Nanobody substitutions at the surface of CyaY

The target is the iron-sulfur cluster assembly protein CyaY from Paraferrimonas.

Target sequence: MTDSEFHQVADDFMNRVEHAIDSNELDIDVDRSGNVMTLEFDDGGQLVLNKQEPLHELWLASKLGASHYQYRGDNKDWFDERNQITLDVVLIDMVDKLSGEALDLS

Starting nanobody, numbered sequentially rather than by an antibody scheme: QVQLQESGGGLVQAGGSLRLSCAASGTISELNIMGWYRQAPGKERELVASIVMGVVTDYADSVKGRFTISRDNAKNTVYLQMNSLKPEDTAVYYCAVAEEGGEFTLDNIAYWGQGTQVTVSS

A model of the two together, with the target as the first chain:
């Protein structure tokens, strides 16, 4: 995968997250700057999704932990090989635990 | 393997400030979840602060607004700035690294520093 292809699939995912937050009117502040997407919750807690261009990975961080994901072209998803789980599932779970909001990425 | 070396502890008057440092060696993924625990005499180790990927911070309620955790990625060093110190902040402060994929909790700590003594006199 090229750097350009990486940014395309990573930005598509970040766009999908932002759209889901907006369309469901969730009480989450979204900031995007360069390679970083930050979700900020009412209590000031944060969830950060970061593009790691040299690795072609997305990295997720919050006070609940950190994890990293590789894109799977056949599945069109982001996958954590170590934990055998998709980014969609983990992100939905973290948003629920950090804010009580139900993020719908379908 | 990960090695942690703390510094900056000492004796300080109540209301004073100290800055603790934790120099770490390891790979980026080994060092994503770092922070500080402390242990006062006769008590269990308790969370002070954590930092994930050098940017996402969390604090124990007892230190919010007084303590600040930060990381210098170029030096692989985590700092704890402690302001408005109280006698109840007296403890051995331990730098720690947690396993990636989990929280910064005692059961998920993979590596501990040796500890540095902080003593706050009234």
């Amino acid at each position: 995968m090229t750097d350009s292809e990486f940014h395309q699939v990573a930005d598509d995912f970040m766009n999908r997250v932002e759209h889901a937050i907006d369309s469901n009117e969730l009480d989450i502040d979204v900031d995007r700057s360069g390679n970083v997407m930050t979700l900020e919750f009412d209590d000031g807690g944060q969830l950060v999704l970061n593009k790691q261009e040299p690795l072609h990975e997305l990295w997720l961080a919050s006070k609940l932990g950190a994890s990293h994901y590789q894109y799977r072209g056949d599945n069109k998803d982001w996958f954590d090989e170590r934990n055998q789980i998709t980014l969609d599932v983990v992100l939905i779970d973290m948003v629920d635990k950090l804010s009580g909001e139900a993020l719908d990425l379908s | 393997q990960v090695q942690l070396q703390e510094s900056g502890g000492g004796l300080v008057q109540a209301g004073g400030s100290l800055r603790l440092s934790c120099a770490a060696s390891g790979t980026i993924s080994e060092l994503n979840i770092m922070g500080w625990y402390r242990q006062a005499p006769g008590k269990e180790r308790e969370l002070v602060a954590s930092i994930v990927m050098g940017v996402v911070t969390d604090y124990a309620d007892s230190v919010k607004g007084r303590f600040t955790i930060s990381r210098d990625n170029a030096k692989n060093t985590v700092y704890l700035q402690m302001n408005s110190l109280k006698p109840e902040d007296t403890a051995v402060y331990y730098c720690a690294v947690a396993e990636e994929g989990g929280e910064f909790t005692l059961d998920n700590i993979a590596y501990w520093g040796q500890g540095t003594q902080v003593t706050v006199s009234s």

All structures and outcomes here are computed, and none has been confirmed by experiment.

Step 1. The starting nanobody is the first reference, against which substitutions are compared. Its Val52, in CDR2, rests on target strand residues Ala61, Ser62 and Ala66. Does V52P sacrifice binding strength?

Prediction: Yes, a great deal, and V52P is dropped. The complex cannot be modelled reliably. Proline restricts the backbone and lacks an amide hydrogen, which may distort CDR2.

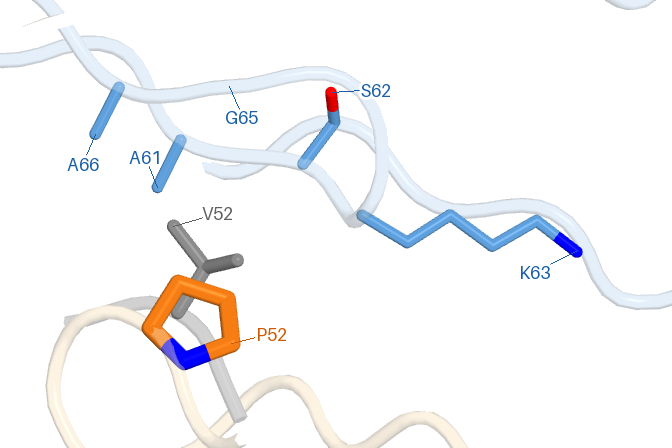
V52P near target Ala61, Ser62 and Ala66, with the old side chain gray, the new one orange and target residues blue. These views use one predicted model apiece and draw its polar contacts as dashes; some don't hold up in repeat predictions, and the text doesn't count them.

Step 2. Binder Met53 lies against target Trp59, Ala61 and Ala66. Good or bad for binding: M53N?

Prediction: Neither, so the reference stands. Asn53 keeps the Ala61 contact and hydrogen bonds to target Asn50, while binder Val55 reaches target Val48. These gains plausibly offset the lost hydrophobic packing.

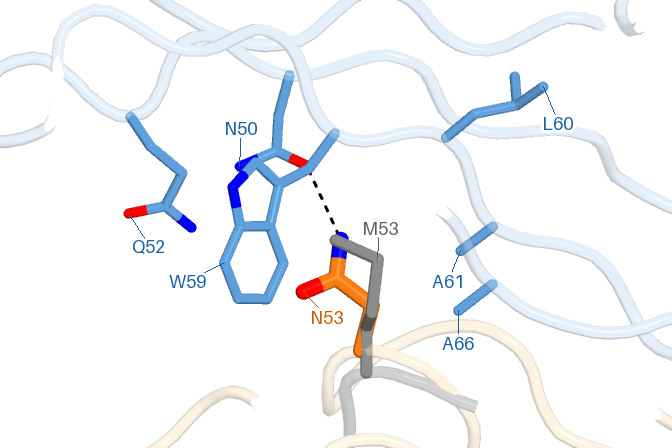
M53N beside target Asn50, Trp59, Ala61 and Ala66.

Step 3. Binder Asn32 touches target Trp59, Asp58 touches target Lys63, and Gly101 forms a backbone hydrogen bond with target Ala66. Is binding preserved, improved or reduced following N32M, D58Y and G101W together?

Prediction: Greatly reduced, and all three are discarded. No dependable binding mode emerges. Each side chain grows, so crowding is possible, but no one substitution can be blamed.

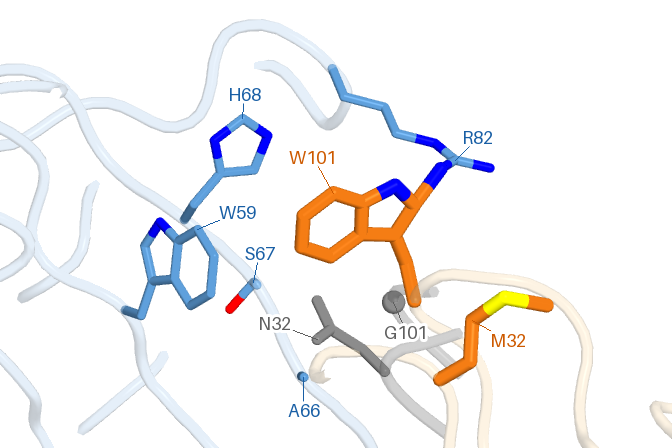
G101W and N32M with target Trp59, Ala66, His68 and Arg82.

Step 4. In the binder, Asn32 meets target Trp59, Ile33 covers target Gly65 and Ala66, and Val52 sits on target Ala61, Ser62 and Ala66. Is the combination of N32D, I33A and V52I favourable or unfavourable for binding?

Prediction: Neither; it looks neutral and is not adopted. Asp32 touches target Ala66 and hydrogen bonds to His68. Ala33 has no lasting contact, but Ile52 extends to target Gly65, perhaps filling the vacated space. In CDR3, Phe104 gains a backbone bond to target Leu64, while Gly101 loses its bond and Glu100 loses its salt bridge to target Arg82. The exchanges appear to balance.

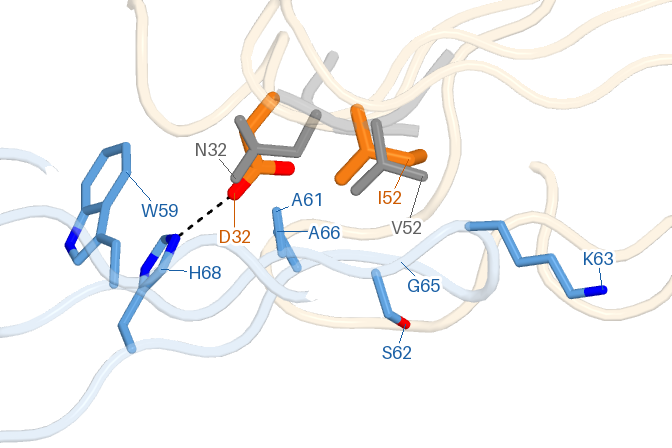
V52I and N32D among target Trp59, Ala61, Gly65, Ala66 and His68.

Step 5. Binder Asn32, in CDR1, leans on target Trp59. What does N32L do to the strength of the complex?

Prediction: Nothing notable, so asparagine stays. Leu32 touches both Trp59 and target Ala66, but the extra hydrophobic contact apparently adds little.

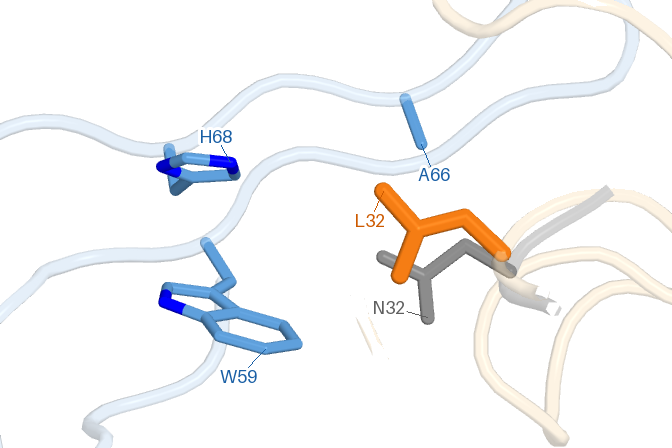
N32L near target Trp59, Ala66 and His68.

Step 6. Binder Val52 faces the small target residues Ala61, Ser62 and Ala66. Does V52F cost binding strength?

Prediction: Yes, heavily, and valine is retained. The binder has no convincing placement on the target. An aromatic ring is probably too large for a space that accepted isoleucine in step 4.

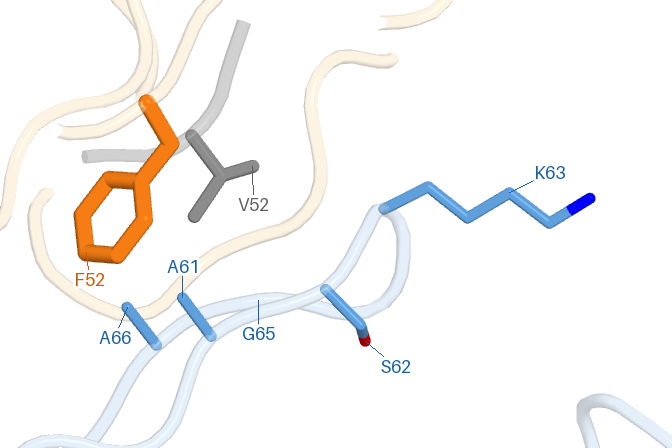
V52F facing target Ala61, Ser62, Gly65 and Ala66.

Step 7. Binder Gly102, in CDR3, only grazes target Leu64 and Gly65. Good or bad for binding: G102K?

Prediction: Good, and this design becomes the reference. Lys102 is just as lightly engaged, and binder Ile33, Val52 and Glu100 stop packing against target Ala66. The contacts do not explain the gain, though replacing glycine might steady the loop.

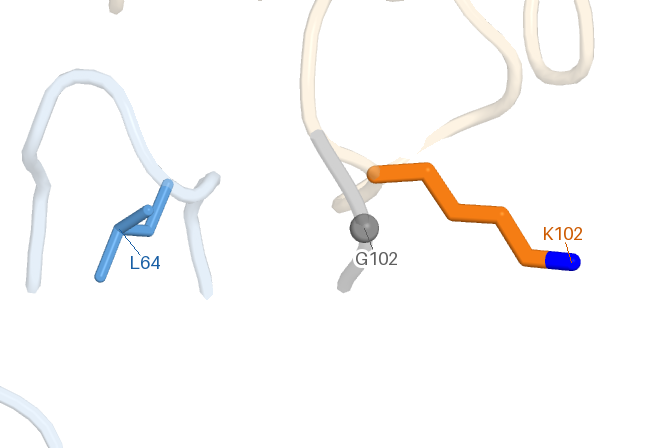
G102K next to target Leu64.

Step 8. Binder Glu30, in CDR1, has no consistent contact with the target. Is binding preserved, improved or reduced following E30L?

Prediction: Improved, and E30L joins G102K in the reference. Leu30 makes no consistent contact either, so any explanation is indirect. Removing a negative charge may help against this acidic target.

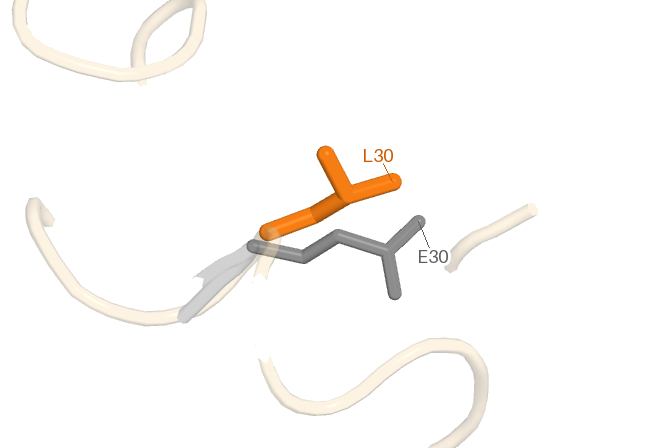
E30L, with no target residue near enough to draw.

Step 9. Binder Gly101 hydrogen bonds to target Ala66, backbone to backbone. Is G101T favourable or unfavourable for binding?

Prediction: Unfavourable, so the reference keeps glycine. Thr101 retains the bond, leaving no obvious cause in the contacts. A branched side chain may suit this particular loop arrangement less well.

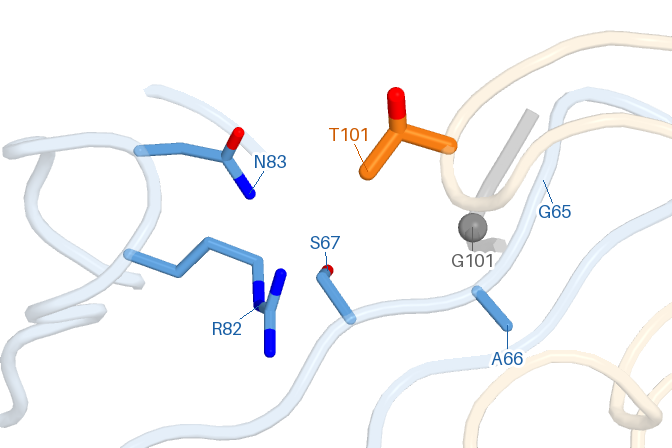
G101T alongside target Ala66, Ser67, Arg82 and Asn83.

Step 10. Binder Val52 now packs against target Ala61 alone. What does V52K do to the strength of the complex?

Prediction: It weakens it severely and is rejected. No reliable complex is obtained. Lysine probably brings too much length, and an unpaired charge, into a confined site.

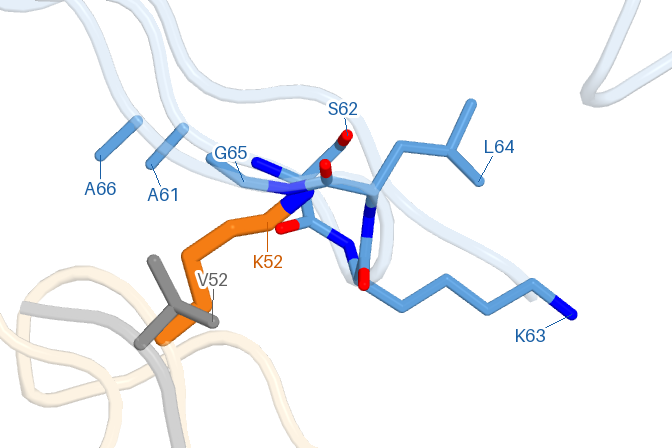
V52K laid onto the earlier design's pose, near target Ala61, Ser62 and Lys63.

Step 11. Binder Ile33 lies over target Gly65. Does I33R sacrifice binding strength?

Prediction: Yes, by a wide margin, and isoleucine stays. The modelled binder finds no trustworthy position. Glycine lets a partner come close to the target backbone, which may leave little room for a long, charged arginine.

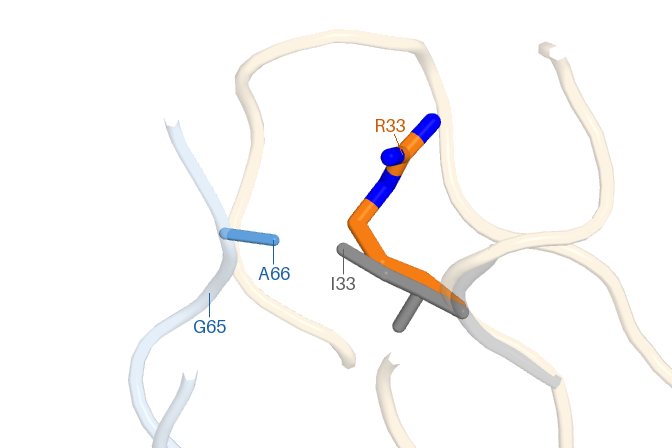
I33R laid onto the earlier design's pose, by target Gly65 and Ala66.

Step 12. Binder Val52 presses on the methyl group of target Ala61. Good or bad for binding: V52D?

Prediction: Very bad, and the reference is unchanged. The binding mode is too uncertain to read. Aspartate is close to valine in size, so the likely penalty is burying a charge. With the earlier variants, this suggests a need for both modest size and nonpolar character.

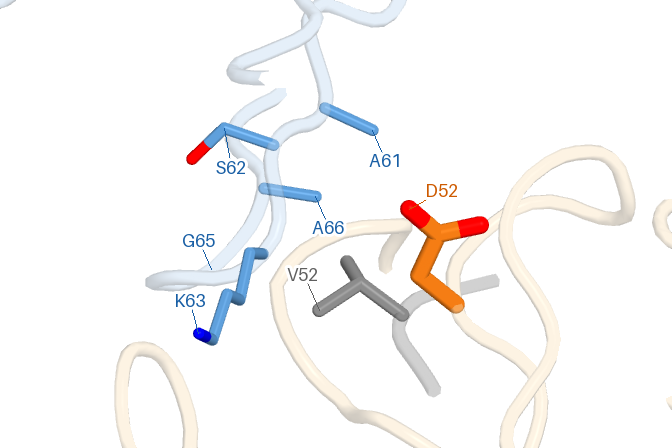
V52D near target Ala61, Ser62, Gly65 and Ala66.

Step 13. Binder Asp58 rests against Lys63 in a target loop. Is binding preserved, improved or reduced following D58E?

Prediction: Sharply reduced, so aspartate is kept. Glu58 still touches Lys63. Binder Ile33 regains target Ala66 and Glu100 hydrogen bonds to target His68, but Gly101 loses its backbone bond to Ala66. The longer side chain may nudge the binder out of alignment, although these contacts hardly account for so large a loss.

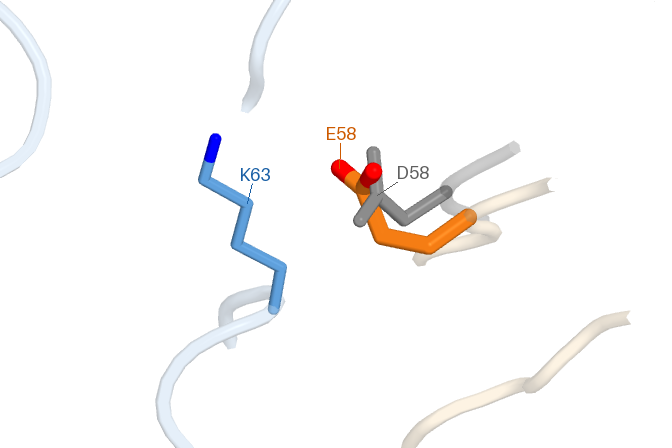
D58E beside target Lys63.

Step 14. Binder Ile33 has target Gly65 as its packing partner. Is I33M favourable or unfavourable for binding?

Prediction: Strongly unfavourable, and it is set aside. Met33 still meets Gly65, so the contacts give no reason. Since arginine also fares poorly and alanine was tolerated in combination, long, flexible side chains may be the difficulty.

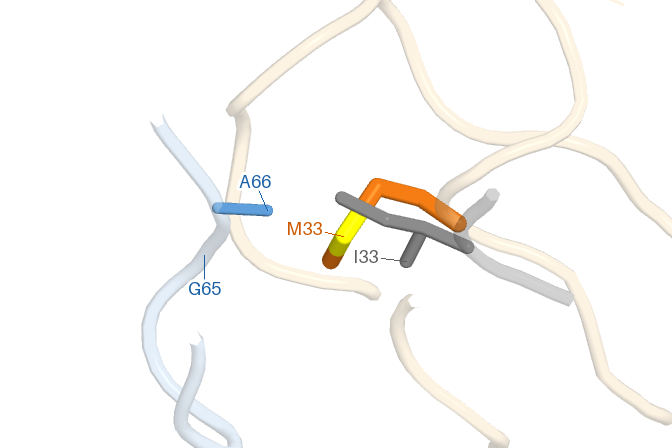
I33M over target Gly65 and Ala66.

Step 15. Binder Ile33 contacts target Gly65, Glu100 packs and forms a salt bridge with target Arg82, and Phe104 brushes target Lys63. What do I33Q, E100L and F104V together do to the strength of the complex?

Prediction: They weaken it greatly, and none is kept. The structure is too doubtful to assign contacts. Leucine cannot form the salt bridge, and glutamine is another flexible residue at position 33, but the effects cannot be separated.

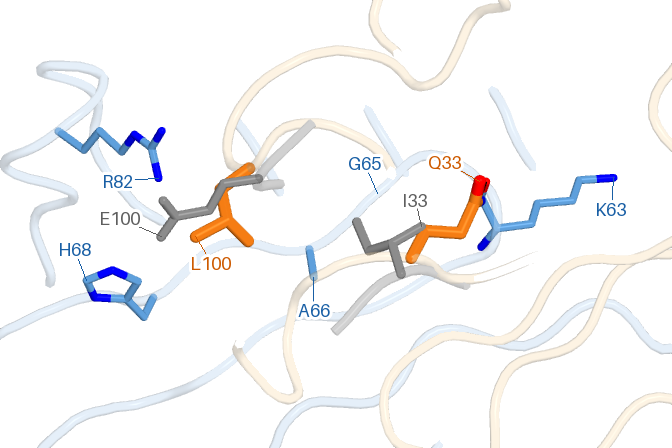
E100L and I33Q with target Gly65, Ala66, His68 and Arg82.

Step 16. Binder Val55 has no regular target contact, Gly101 bonds to the backbone of target Ala66, and Lys102 skims target Leu64 and Gly65. Do V55W, G101T and K102L together sacrifice binding strength?

Prediction: No, strength improves, and all three enter the reference. The binder shifts on the target. Trp55 covers target strand residues Val36 and Val48, Thr101 keeps the backbone bond, and Leu102 reaches target Asn83 and the helix residue Val90. Binder Leu30 and Leu31 settle on target Trp59, with Leu31 also touching Ala66, while Val52 and Glu103 leave target Ala61 and Leu64, respectively.

Broader hydrophobic burial is a plausible cause, though no single substitution can claim the gain. G101T alone was unfavourable, so its partners either outweigh its cost or change its surroundings.

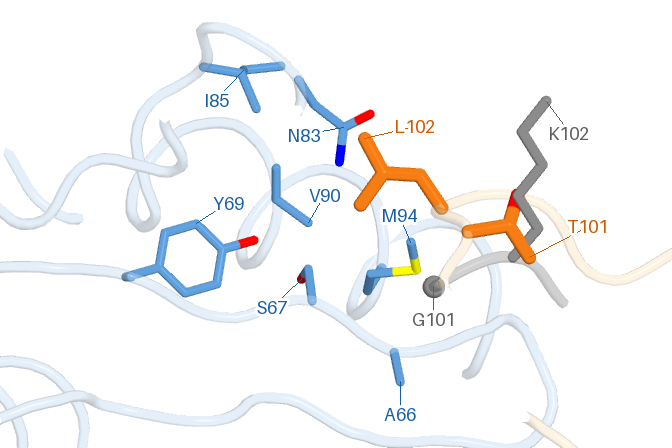
K102L and G101T near target Ala66, Asn83 and Val90, with the old binder laid onto the new pose.

Step 17. Binder Leu30 packs against target Trp59, Thr101 bonds to the backbone of target Ala66, and Phe104 both touches target Leu64 and bonds to its backbone. Good or bad for binding: L30K, T101M and F104H together?

Prediction: Very bad, so the reference holds. Lys30 still touches Trp59, and both backbone bonds survive. His104 adds a hydrogen bond to the backbone of target Lys63 but gives up the Leu64 packing, and binder Glu103 gains a salt bridge to target Lys97. The new polar contacts may be poor compensation for lost hydrophobic character, though the individual effects are unknown.

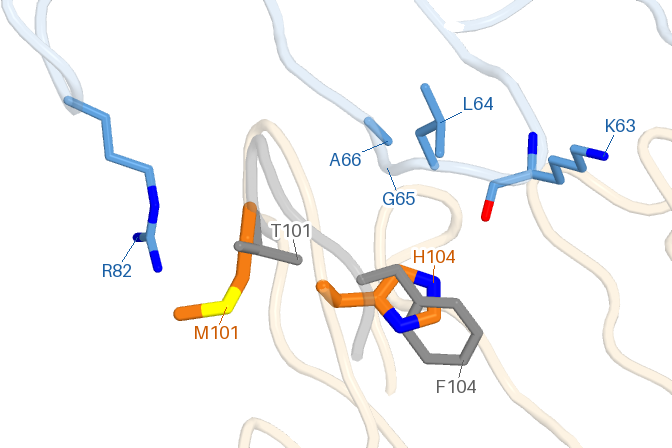
F104H and T101M with target Lys63, Leu64, Ala66 and Arg82.

Step 18. In the current reference, binder Asn32 has no persistent target contact. Is binding preserved, improved or reduced following N32D?

Prediction: Improved, and N32D is carried forward. Asp32 also stays clear of the target. Binder Ile33 leaves target Gly65, and binder Glu100 no longer lies close to target Asp80. Relief of that repulsion between like charges may contribute.

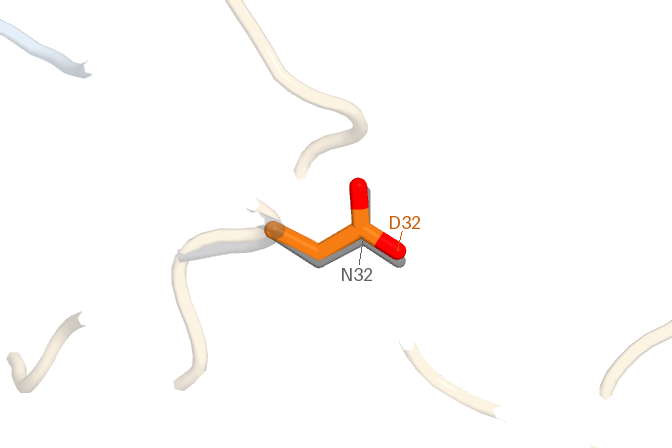
N32D, with no target residue within drawing distance.

The step 18 design is the best overall. It differs from the start by E30L, N32D, V55W, G101T and G102L, and is predicted to bind far better, with a confidently modelled interface.

Final sequence: QVQLQESGGGLVQAGGSLRLSCAASGTISLLDIMGWYRQAPGKERELVASIVMGWVTDYADSVKGRFTISRDNAKNTVYLQMNSLKPEDTAVYYCAVAEETLEFTLDNIAYWGQGTQVTVSS

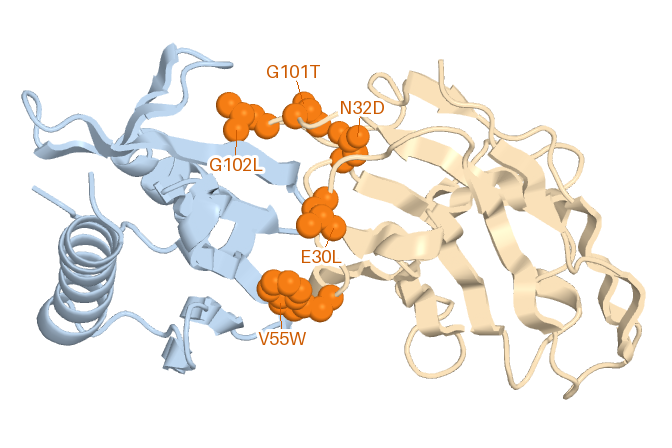
The final complex, with the target pale blue, the binder pale orange and side chains that differ from the start as orange spheres.

For this target, the predictions favor hydrophobic cover over the exposed strands. Binder Leu30 and Leu31 lie on target Trp59, and Met53, Trp55 and Val56 spread across target Val36, Val48, Trp59 and Ala61, although asparagine is tolerated at position 53. Leu102 extends the cover to target Asn83 and Val90.

They also favor polar anchors in CDR3. The backbones of binder Thr101 and Phe104 pair with target Ala66 and Leu64, while Glu100 hydrogen bonds to target His68 and Arg82. Elsewhere in the binder, the short aspartate is preferred to glutamate at position 58, beside target Lys63, and aspartate helps at position 32 in the final setting, apparently indirectly.

The modelled outcomes argue against proline, an aromatic ring or a charge at binder position 52, and against long, flexible side chains at 33. Valine and isoleucine, respectively, remain the favored choices there, even though neither packs on the target in the final model. Replacing Glu100 or Phe104 also calls for caution, with the caveat that each was changed only alongside other residues.